Researcher: The target is a response regulator receiver domain-containing protein from Algoriphagus: MNKIFLIDDDEDDQLFFKDALELINPLLQCDTAGNGKIALEKLKNNDSLPDLIFLDLNMPVMNGFEFLTEIKNKNHFNKIPIGIFTTSNIIDDIERTKNLGAKFFFTKPSDFKVLCIKLRNLLKEDFTNEDFISIK

The starting antibody Fv is: VH: QVQLQQSGPELEKPGASVKISCKASGYKFTNYAINWVKQSHGKSLEWIGLIISDDGETSYNQKFRGKATLTVDKSSSTAYMDLLSLTSEDSAVYFCARSSPTALRIYYWGSGTPVTVSS VL: DIELTQSPAIMSASPGEKVTMTCSASSSVKYIHWYQQKSGTSPKRWIYDTSNLFSGVPGRFSGSGSGNSYSLTISSVEAEDDATYYCQQKSGDRVTFGSGTKVEIK

Modelled complex:
């Protein structure tokens, strides 16, 4: 696990997440995109692919559900494990993203220490062949 | 909207002490740290230290140890800095600024508090 | 302690000109962050992690560099860019700022 890609339109949430990753493992690279359209452009134009995508649901231009649908049809990108990282904890959102191929659903903690603990544990998982994980 | 509202200008005599406040709003206060920065004569910025809002843990620039004391009041979402034994060298604008507990990225700045120490 | 030296200290530019300012670190750092400060105001977040623009920062701004040599470039300056720009780093538990580059638009 070397490169993480966070797709989230909230700049404070992006920085909060990057700070948590730095504390967990300062060798991890974290790239960001503010919506699904920018994220697709970065994936097309980058010479290295991320090992894991964290995807927010509520974004302008292309939301997380639209991104999940679009990425399924992109042969070089549809093998990248994608998990949801969002404020929602609604069962319909969890089921919908699971059916669209998400590997986990991680509801954003409001506490920085909780984020670091849960994120550290999540990053130990193998997403290449495992079942869906829901993190409250 | 994230806001860091600082107390107003201070005019003090040498040897006095002053307490500056920084009231936070628009975010969960306990998730972040408050940094304090000194700006002398509208020029250089000097980091004084930080306080983690959740547990009150502090980290200081050694230059300001014994000069500055940082505290927080979680119930009012307010950070404080006490400046002790004031001299003319302490005349500056003092900013509070929010970061995560790591202080890697300092990105929301307070309104600033001018402190003038006159002989 | 890592010192950040900014150059030039002051520069003048006319609208439409390209300007570049530098931030040199006394030893290697991972990232440089940039702040814009207009006279009588607080610093504003501008660029983080060397090259990422904060939301609301005009696209004419860019940051680059690595190791101990970093720069901020304005591709085509505008009157509203009249300000002082500060670089900043954190290594260990020490945060340091550069001396600032004042950009005057004429």
């Amino acid at each position: 696990m070397n490169k993480i890609f966070l797709i989230d339109d909230d700049e404070d949430d992006q920085l909060f997440f990057k700070d948590a990753l730095e504390l967990i493992n300062p060798l991890l690279q974290c790239d960001t995109a503010g919506n699904g359209k920018i994220a697709l452009e970065k994936l097309k134009n980058n010479d290295s692919l991320p090992d894991l995508i964290f995807l927010d649901l509520n974004m302008p231009v292309m939301n997380g559900f639209e991104f999940l649908t679009e990425i399924k049809n992109k042969n070089h990108f549809n093998k990248i494990p994608i998990g949801i990282f969002t404020t929602s904890n609604i069962i319909d959102d969890i089921e919908r993203t699971k059916n669209l191929g998400a590997k986990f659903f991680f509801t954003k903690p409001s506490d920085f220490k909780v984020l670091c603990i849960k994120l550290r544990n999540l990053l130990k998982e193998d997403f290449t062949n495992e079942d869906f994980i829901s993190i409250k | 909207q994230v806001q860091l509202q600082q107390s107003g200008p201070e005019l003090e005599k040498p040897g006095a002490s002053v307490k500056i406040s920084c009231k936070a709003s628009g975010y969960k206060f306990t998730n972040y740290a408050i940094n304090w920065v000194k700006q002398s004569h509208g020029k250089s910025l000097e980091w004084i230290g930080l306080i983690i809002s959740d547990d009150g843990e502090t980290s200081y620039n050694q230059k300001f140890r014994g000069k500055a004391t940082l505290t927080v009041d979680k119930s009012s979402s307010t950070a404080y800095m006490d400046l002790l034994s004031l001299t003319s060298e302490d005349s500056a604008v003092y900013f509070c600024a929010r970061s995560s507990p790591t202080a890697l990225r300092i990105y929301y700045w307070g309104s600033g508090t001018p402190v003038t120490v006159s002989s | 302690d890592i010192e950040l030296t900014q150059s030039p200290a002051i520069m003048s530019a006319s609208p439409g000109e390209k300007v570049t300012m530098t931030c040199s670190a006394s030893s290697s750092v991972k990232y440089i962050h940039w702040y814009q400060q207009k006279s009588g105001t607080s610093p504003k977040r501008w660029i983080y992690d060397t090259s990422n623009l904060f939301s609301g920062v005009p696209g004419r701004f860019s940051g680059s560099g690595s190791g101990n040599s970093y720069s901020l470039t304005i591709s085509s300056v505008e009157a509203e860019d009249d300000a002082t720009y500060y670089c900043q780093q954190k290594s260990g538990d020490r945060v340091t700022f550069g001396s600032g580059t004042k950009v005057e638009i004429k």

How does it sit?

Modeller: Every structure and binding effect here is computed, not measured. Numbering runs sequentially along each chain; binder residues carry VH or VL, and the rest are the target's. The Fv covers a largely helical surface, with acidic Glu11, Asp12, Asp19 and Glu22, hydrophobic Leu15, Phe16 and Phe112, and basic Lys18 and Lys113. This design is our first reference.

Researcher: VH Ser100 hydrogen-bonds to Asp19, and VH Leu104 rests against Glu22. Tell me whether mutating serine 100 to isoleucine and leucine 104 to arginine affects binding.

Modeller: It seems to: predicted binding weakens. VH Arg104 pairs with Glu22, but the Asp19 hydrogen bond goes, as does VH Arg98's salt bridge to Asp12. Added bulk may unsettle this loop, CDR-H3.

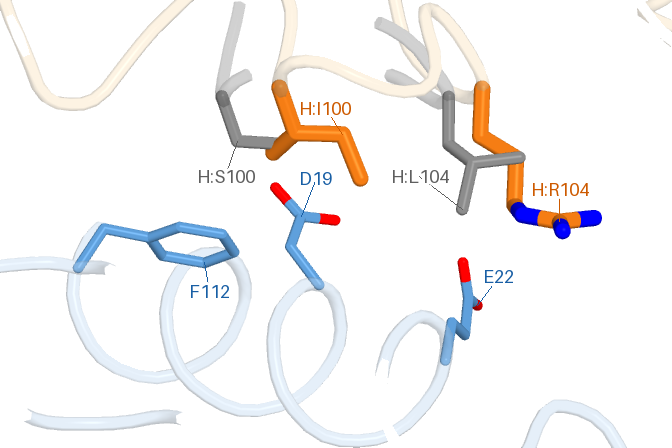
VH serine 100 to isoleucine and leucine 104 to arginine, old side chains gray and new orange, with target Asp19, Glu22 and Phe112 blue. These views use one predicted model apiece and draw its polar contacts as dashes; the text follows the consensus of the predictions, so the two can differ.

Researcher: VH Asp55 pairs with Lys113, and VH Thr102 touches Asp19. Does changing aspartate 55 to serine and threonine 102 to valine weaken or strengthen the grip?

Modeller: It strengthens the predicted grip, making this mutant the reference. Neither new residue holds a steady contact. VH Lys28 gains a salt bridge to Asp111, but the contacts explain little else.

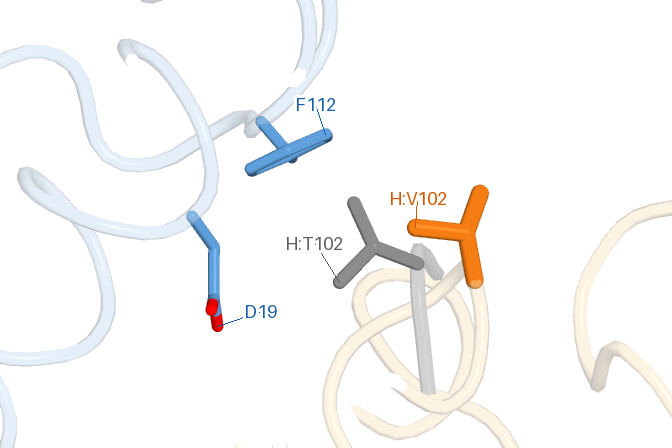
VH threonine 102 to valine, with target Asp19 and Phe112.

Researcher: VH Arg105 pairs with Asp19; VL Phe54 lies against Glu11 and Leu15. Would you anticipate weaker binding from arginine 105 to lysine with phenylalanine 54 to arginine?

Modeller: Yes, much weaker binding is anticipated. No reliable pose emerges, so contacts cannot say which mutation matters.

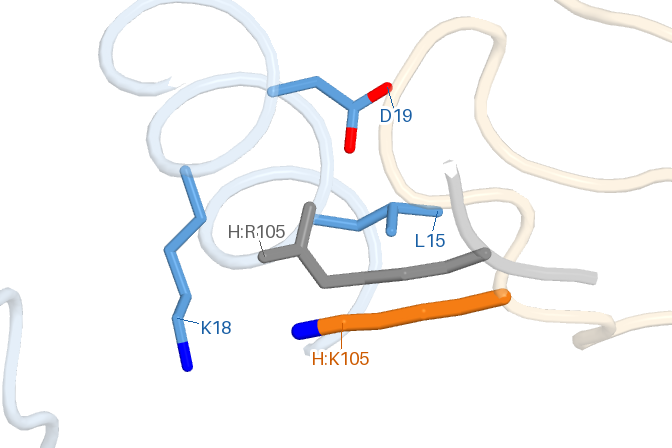
VH arginine 105 to lysine, with target Leu15, Lys18 and Asp19.

Researcher: VL Lys30 meets Glu22 and Pro26's backbone. Comment on whether lysine 30 to isoleucine, with VH arginine 105 to histidine at the Asp19 contact, favours binding.

Modeller: It disfavours predicted binding. VH His105 only grazes Asp19, and VL Ile30 has no stable partner. Losing those salt bridges probably contributes.

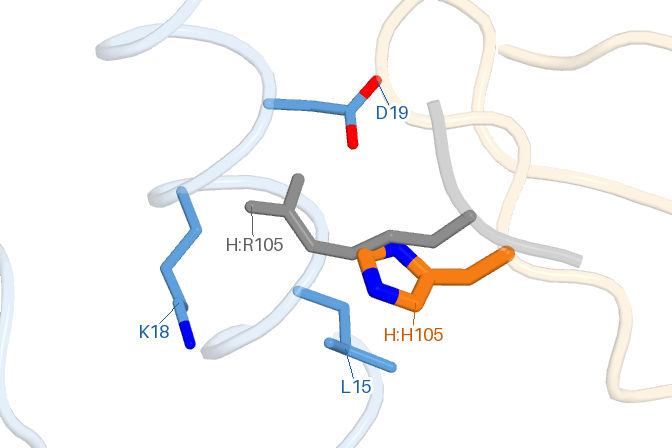
VH arginine 105 to histidine, with target Leu15, Lys18 and Asp19.

Researcher: VH Asp54 pairs with Lys113, and framework VL Tyr48 covers Leu15. Would aspartate 54 to lysine with tyrosine 48 to arginine be worth keeping?

Modeller: No, predicted binding declines sharply, and the pose is uncertain. Lysine may repel Lys113, and arginine may suit hydrophobic Leu15 poorly.

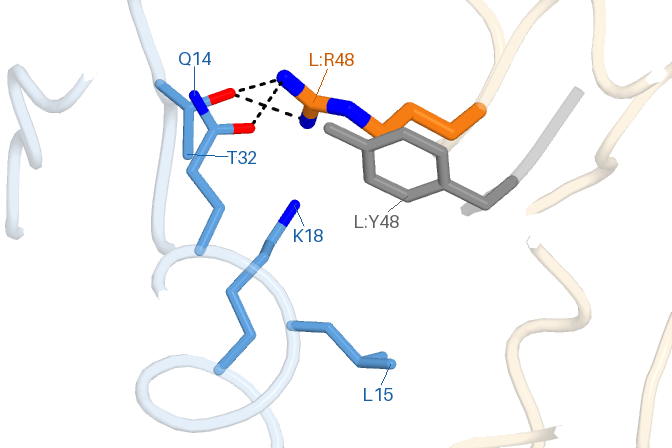
VL tyrosine 48 to arginine, with target Gln14, Leu15 and Lys18.

Researcher: VH Asn31 touches Phe16 and hydrogen-bonds to the Ser110 and Phe112 backbone; VH Tyr108 hydrogen-bonds to Asp12. Is binding preserved, improved or reduced following asparagine 31 to isoleucine and tyrosine 108 to arginine?

Modeller: Roughly preserved in the prediction, so the reference stays. VH Ile31 leans on Phe16 and Ser110 without those hydrogen bonds, while VH Arg108 forms a salt bridge with Asp12. Loss and gain may cancel.

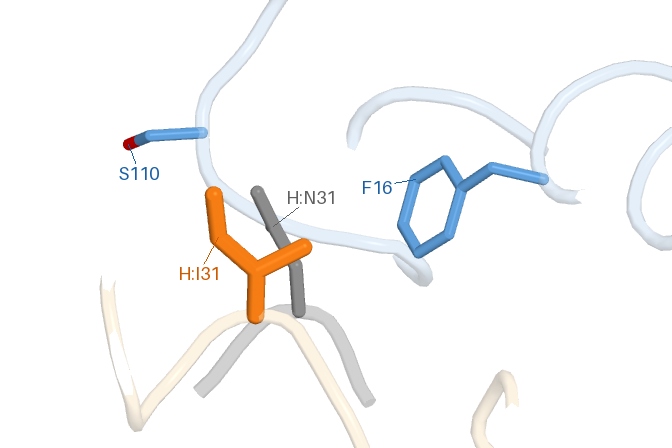
VH asparagine 31 to isoleucine, with target Phe16 and Ser110, the old binder overlaid on the new pose.

Researcher: VH Lys28 pairs with Asp111, and VH Ser100 touches Asp19. Tell me whether lysine 28 to arginine with serine 100 to arginine affects binding.

Modeller: It seems to: modelled binding weakens greatly, with no dependable pose. The first mutation conserves charge, so I suspect crowding at VH position 100, though neither is isolated.

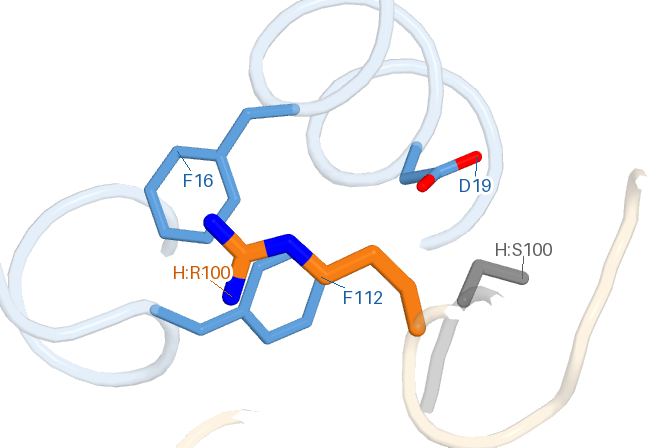
VH serine 100 to arginine, overlaid on the earlier pose, with target Phe16, Asp19 and Phe112.

Researcher: VL Tyr48 covers Leu15, and VL Leu53 brushes Glu11. Does tyrosine 48 to serine with leucine 53 to threonine weaken or strengthen the grip?

Modeller: Neither; the predicted grip is essentially unchanged, and the reference stays. Both new residues only skim those partners. New hydrogen bonds from VH Tyr107 to the Leu15 and Phe16 backbone may compensate for the missing ring.

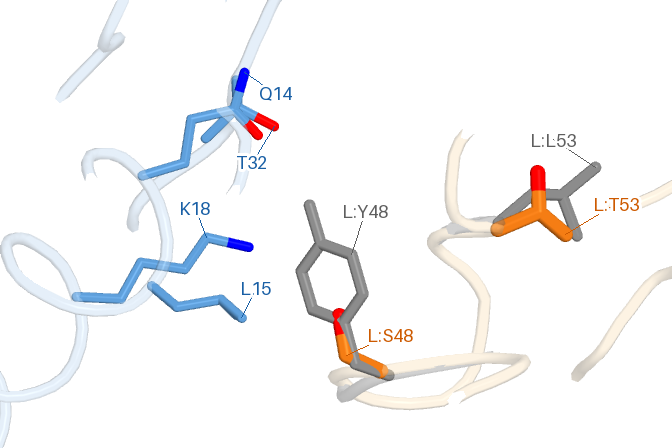
VL tyrosine 48 to serine and leucine 53 to threonine, with target Gln14, Leu15 and Lys18.

Researcher: VH Ile52 and VH Ile106 have no lasting target contact. Would you anticipate weaker binding from isoleucine 52 to aspartate with isoleucine 106 to phenylalanine?

Modeller: Yes, far weaker binding is expected. Neither replacement engages the target, and VL Phe54 leaves Leu15. The isoleucines might support the binding loops, but the contacts leave the cause unclear.

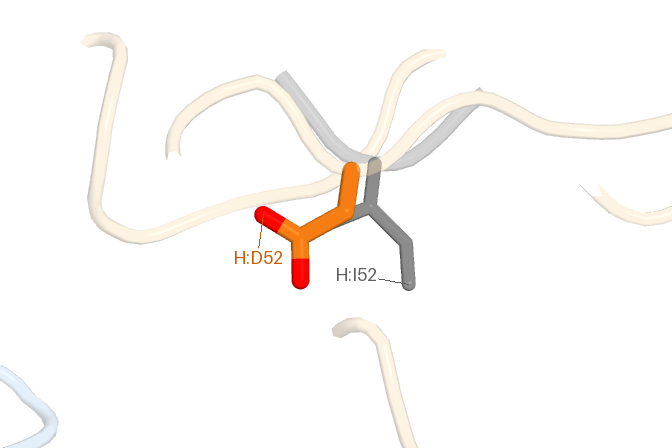
VH isoleucine 52 to aspartate, with no target residue near enough to draw.

Researcher: VH Asn31 meets Phe16, Ser110 and Phe112; VL Lys30 meets Glu22 and Pro26. Does asparagine 31 to tryptophan with lysine 30 to glutamate favour or disfavour binding?

Modeller: It strongly disfavours predicted binding, and the Fv cannot be placed reliably. Tryptophan may be too large, and glutamate may repel Glu22.

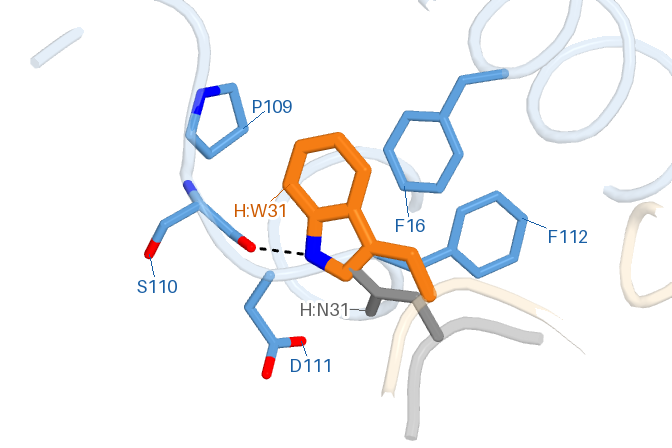
VH asparagine 31 to tryptophan, with target Phe16, Ser110, Asp111 and Phe112.

Researcher: VH Pro101 rests on Phe112, while VL Gly92 has no steady target partner. Would proline 101 to arginine with glycine 92 to aspartate be worth keeping?

Modeller: Yes, predicted binding improves greatly, and this becomes the reference. VH Arg101 still touches Phe112, and the backbone of VH residues 101 to 103 now hydrogen-bonds to Asp19, although VH Arg105 loses its salt bridge there. Proline lacks an amide hydrogen, so replacing it plausibly lets the loop cradle the carboxylate; the VL mutation may also contribute.

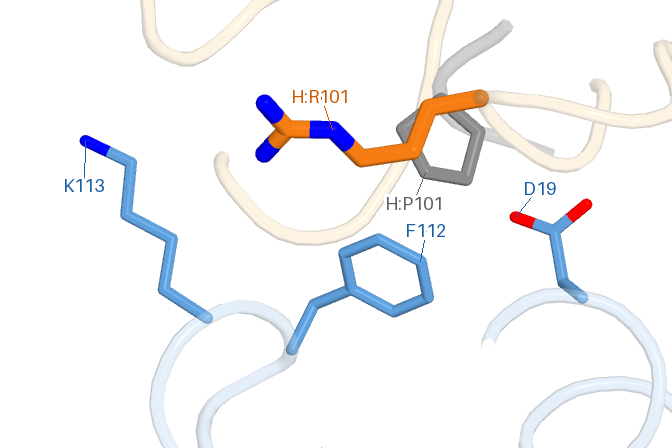
VH proline 101 to arginine, with target Asp19, Phe112 and Lys113.

Researcher: VH Tyr107 touches Leu15, while VL Asp93 makes no consistent contact. Is binding preserved, improved or reduced following tyrosine 107 to arginine and aspartate 93 to leucine?

Modeller: Improved, as modelled, giving a new reference. VH Arg107 keeps Leu15 and forms salt bridges with Glu11 and Asp12; VL Leu93 stays unengaged. VH Arg105 regains Asp19, while VH Tyr108 loses Asp12. Arginine's aliphatic stem and charged tip probably suit this mixed patch.

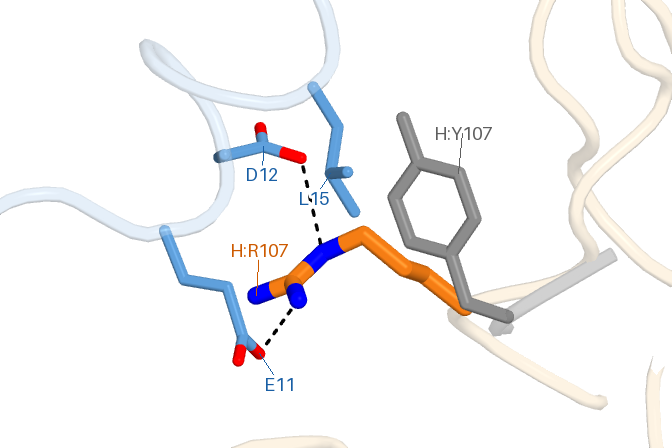
VH tyrosine 107 to arginine, with target Glu11, Asp12 and Leu15.

Researcher: VH Asp54 pairs with Lys113, and VH Ser100 hydrogen-bonds to Asp19. Tell me whether aspartate 54 to glutamate with serine 100 to lysine affects binding.

Modeller: It seems to: predicted binding weakens sharply. The pose shifts, with VH Glu54 hydrogen-bonding to Ser110 and VH Lys100 pairing with Asp13. The longer side chains may not fit the previous arrangement.

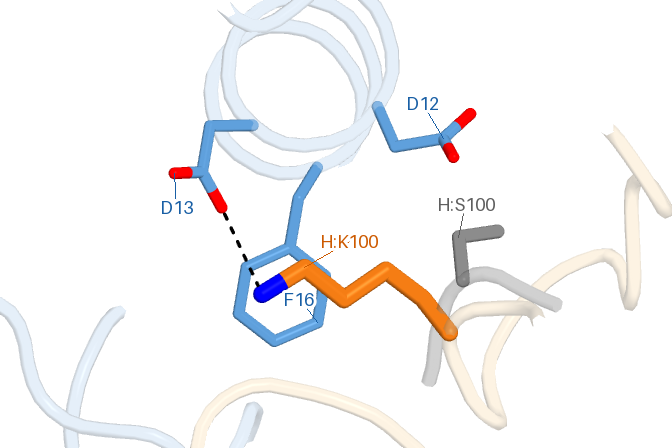
VH serine 100 to lysine, with target Asp12, Asp13 and Phe16, the old binder overlaid on the new pose.

Researcher: VH Arg101 meets Asp19 and Phe112; VH Arg107 meets Glu11, Asp12 and Leu15. Does reverting arginine 101 to proline and arginine 107 to tyrosine weaken or strengthen the grip?

Modeller: It weakens the predicted grip. The restored residues touch Phe112 and Leu15 but lack the arginines' backbone hydrogen bond and salt bridges. Since the VL mutations remain, this supports the arginines as a pair.

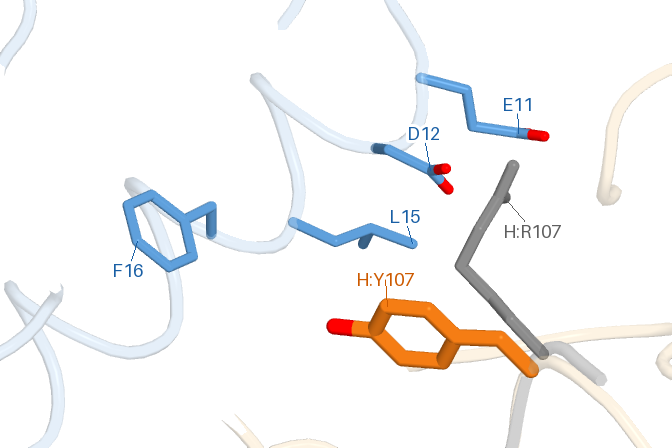
VH arginine 107 to tyrosine, with target Glu11, Asp12, Leu15 and Phe16.

Researcher: Which design is best overall?

Modeller: The one carrying VH Ser55, Arg101, Val102 and Arg107 with VL Asp92 and Leu93. It is predicted to bind far better than the start, with a confidently modelled interface: VH: QVQLQQSGPELEKPGASVKISCKASGYKFTNYAINWVKQSHGKSLEWIGLIISDSGETSYNQKFRGKATLTVDKSSSTAYMDLLSLTSEDSAVYFCARSSRVALRIRYWGSGTPVTVSS VL: DIELTQSPAIMSASPGEKVTMTCSASSSVKYIHWYQQKSGTSPKRWIYDTSNLFSGVPGRFSGSGSGNSYSLTISSVEAEDDATYYCQQKSDLRVTFGSGTKVEIK

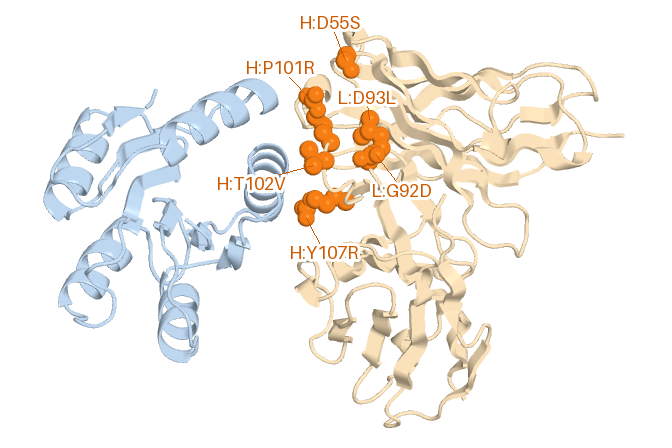
The final complex, target pale blue and binder pale orange, with side chains changed from the start as orange spheres.

Researcher: What does this target want from a binder?

Modeller: The predictions favour a CDR-H3 that offers Asp19 its backbone at VH 101 to 103, with a small serine at VH 100 and arginines at VH 101, 105 and 107 against Phe112, Leu15 and the nearby acids. Around it, they favour VH Asp54 facing Lys113, VL Lys30 near Glu22 and Pro26, and a modestly sized residue at VH 31 against Phe16. VL Tyr48 appears replaceable by serine.

They argue against bulk at VH 100, reversing the charge at VH 54 or VL 30, and assuming that VH Ile52 and VH Ile106 are free to change because they lack contacts. The mutations all come in pairs, so each single-position preference remains an inference.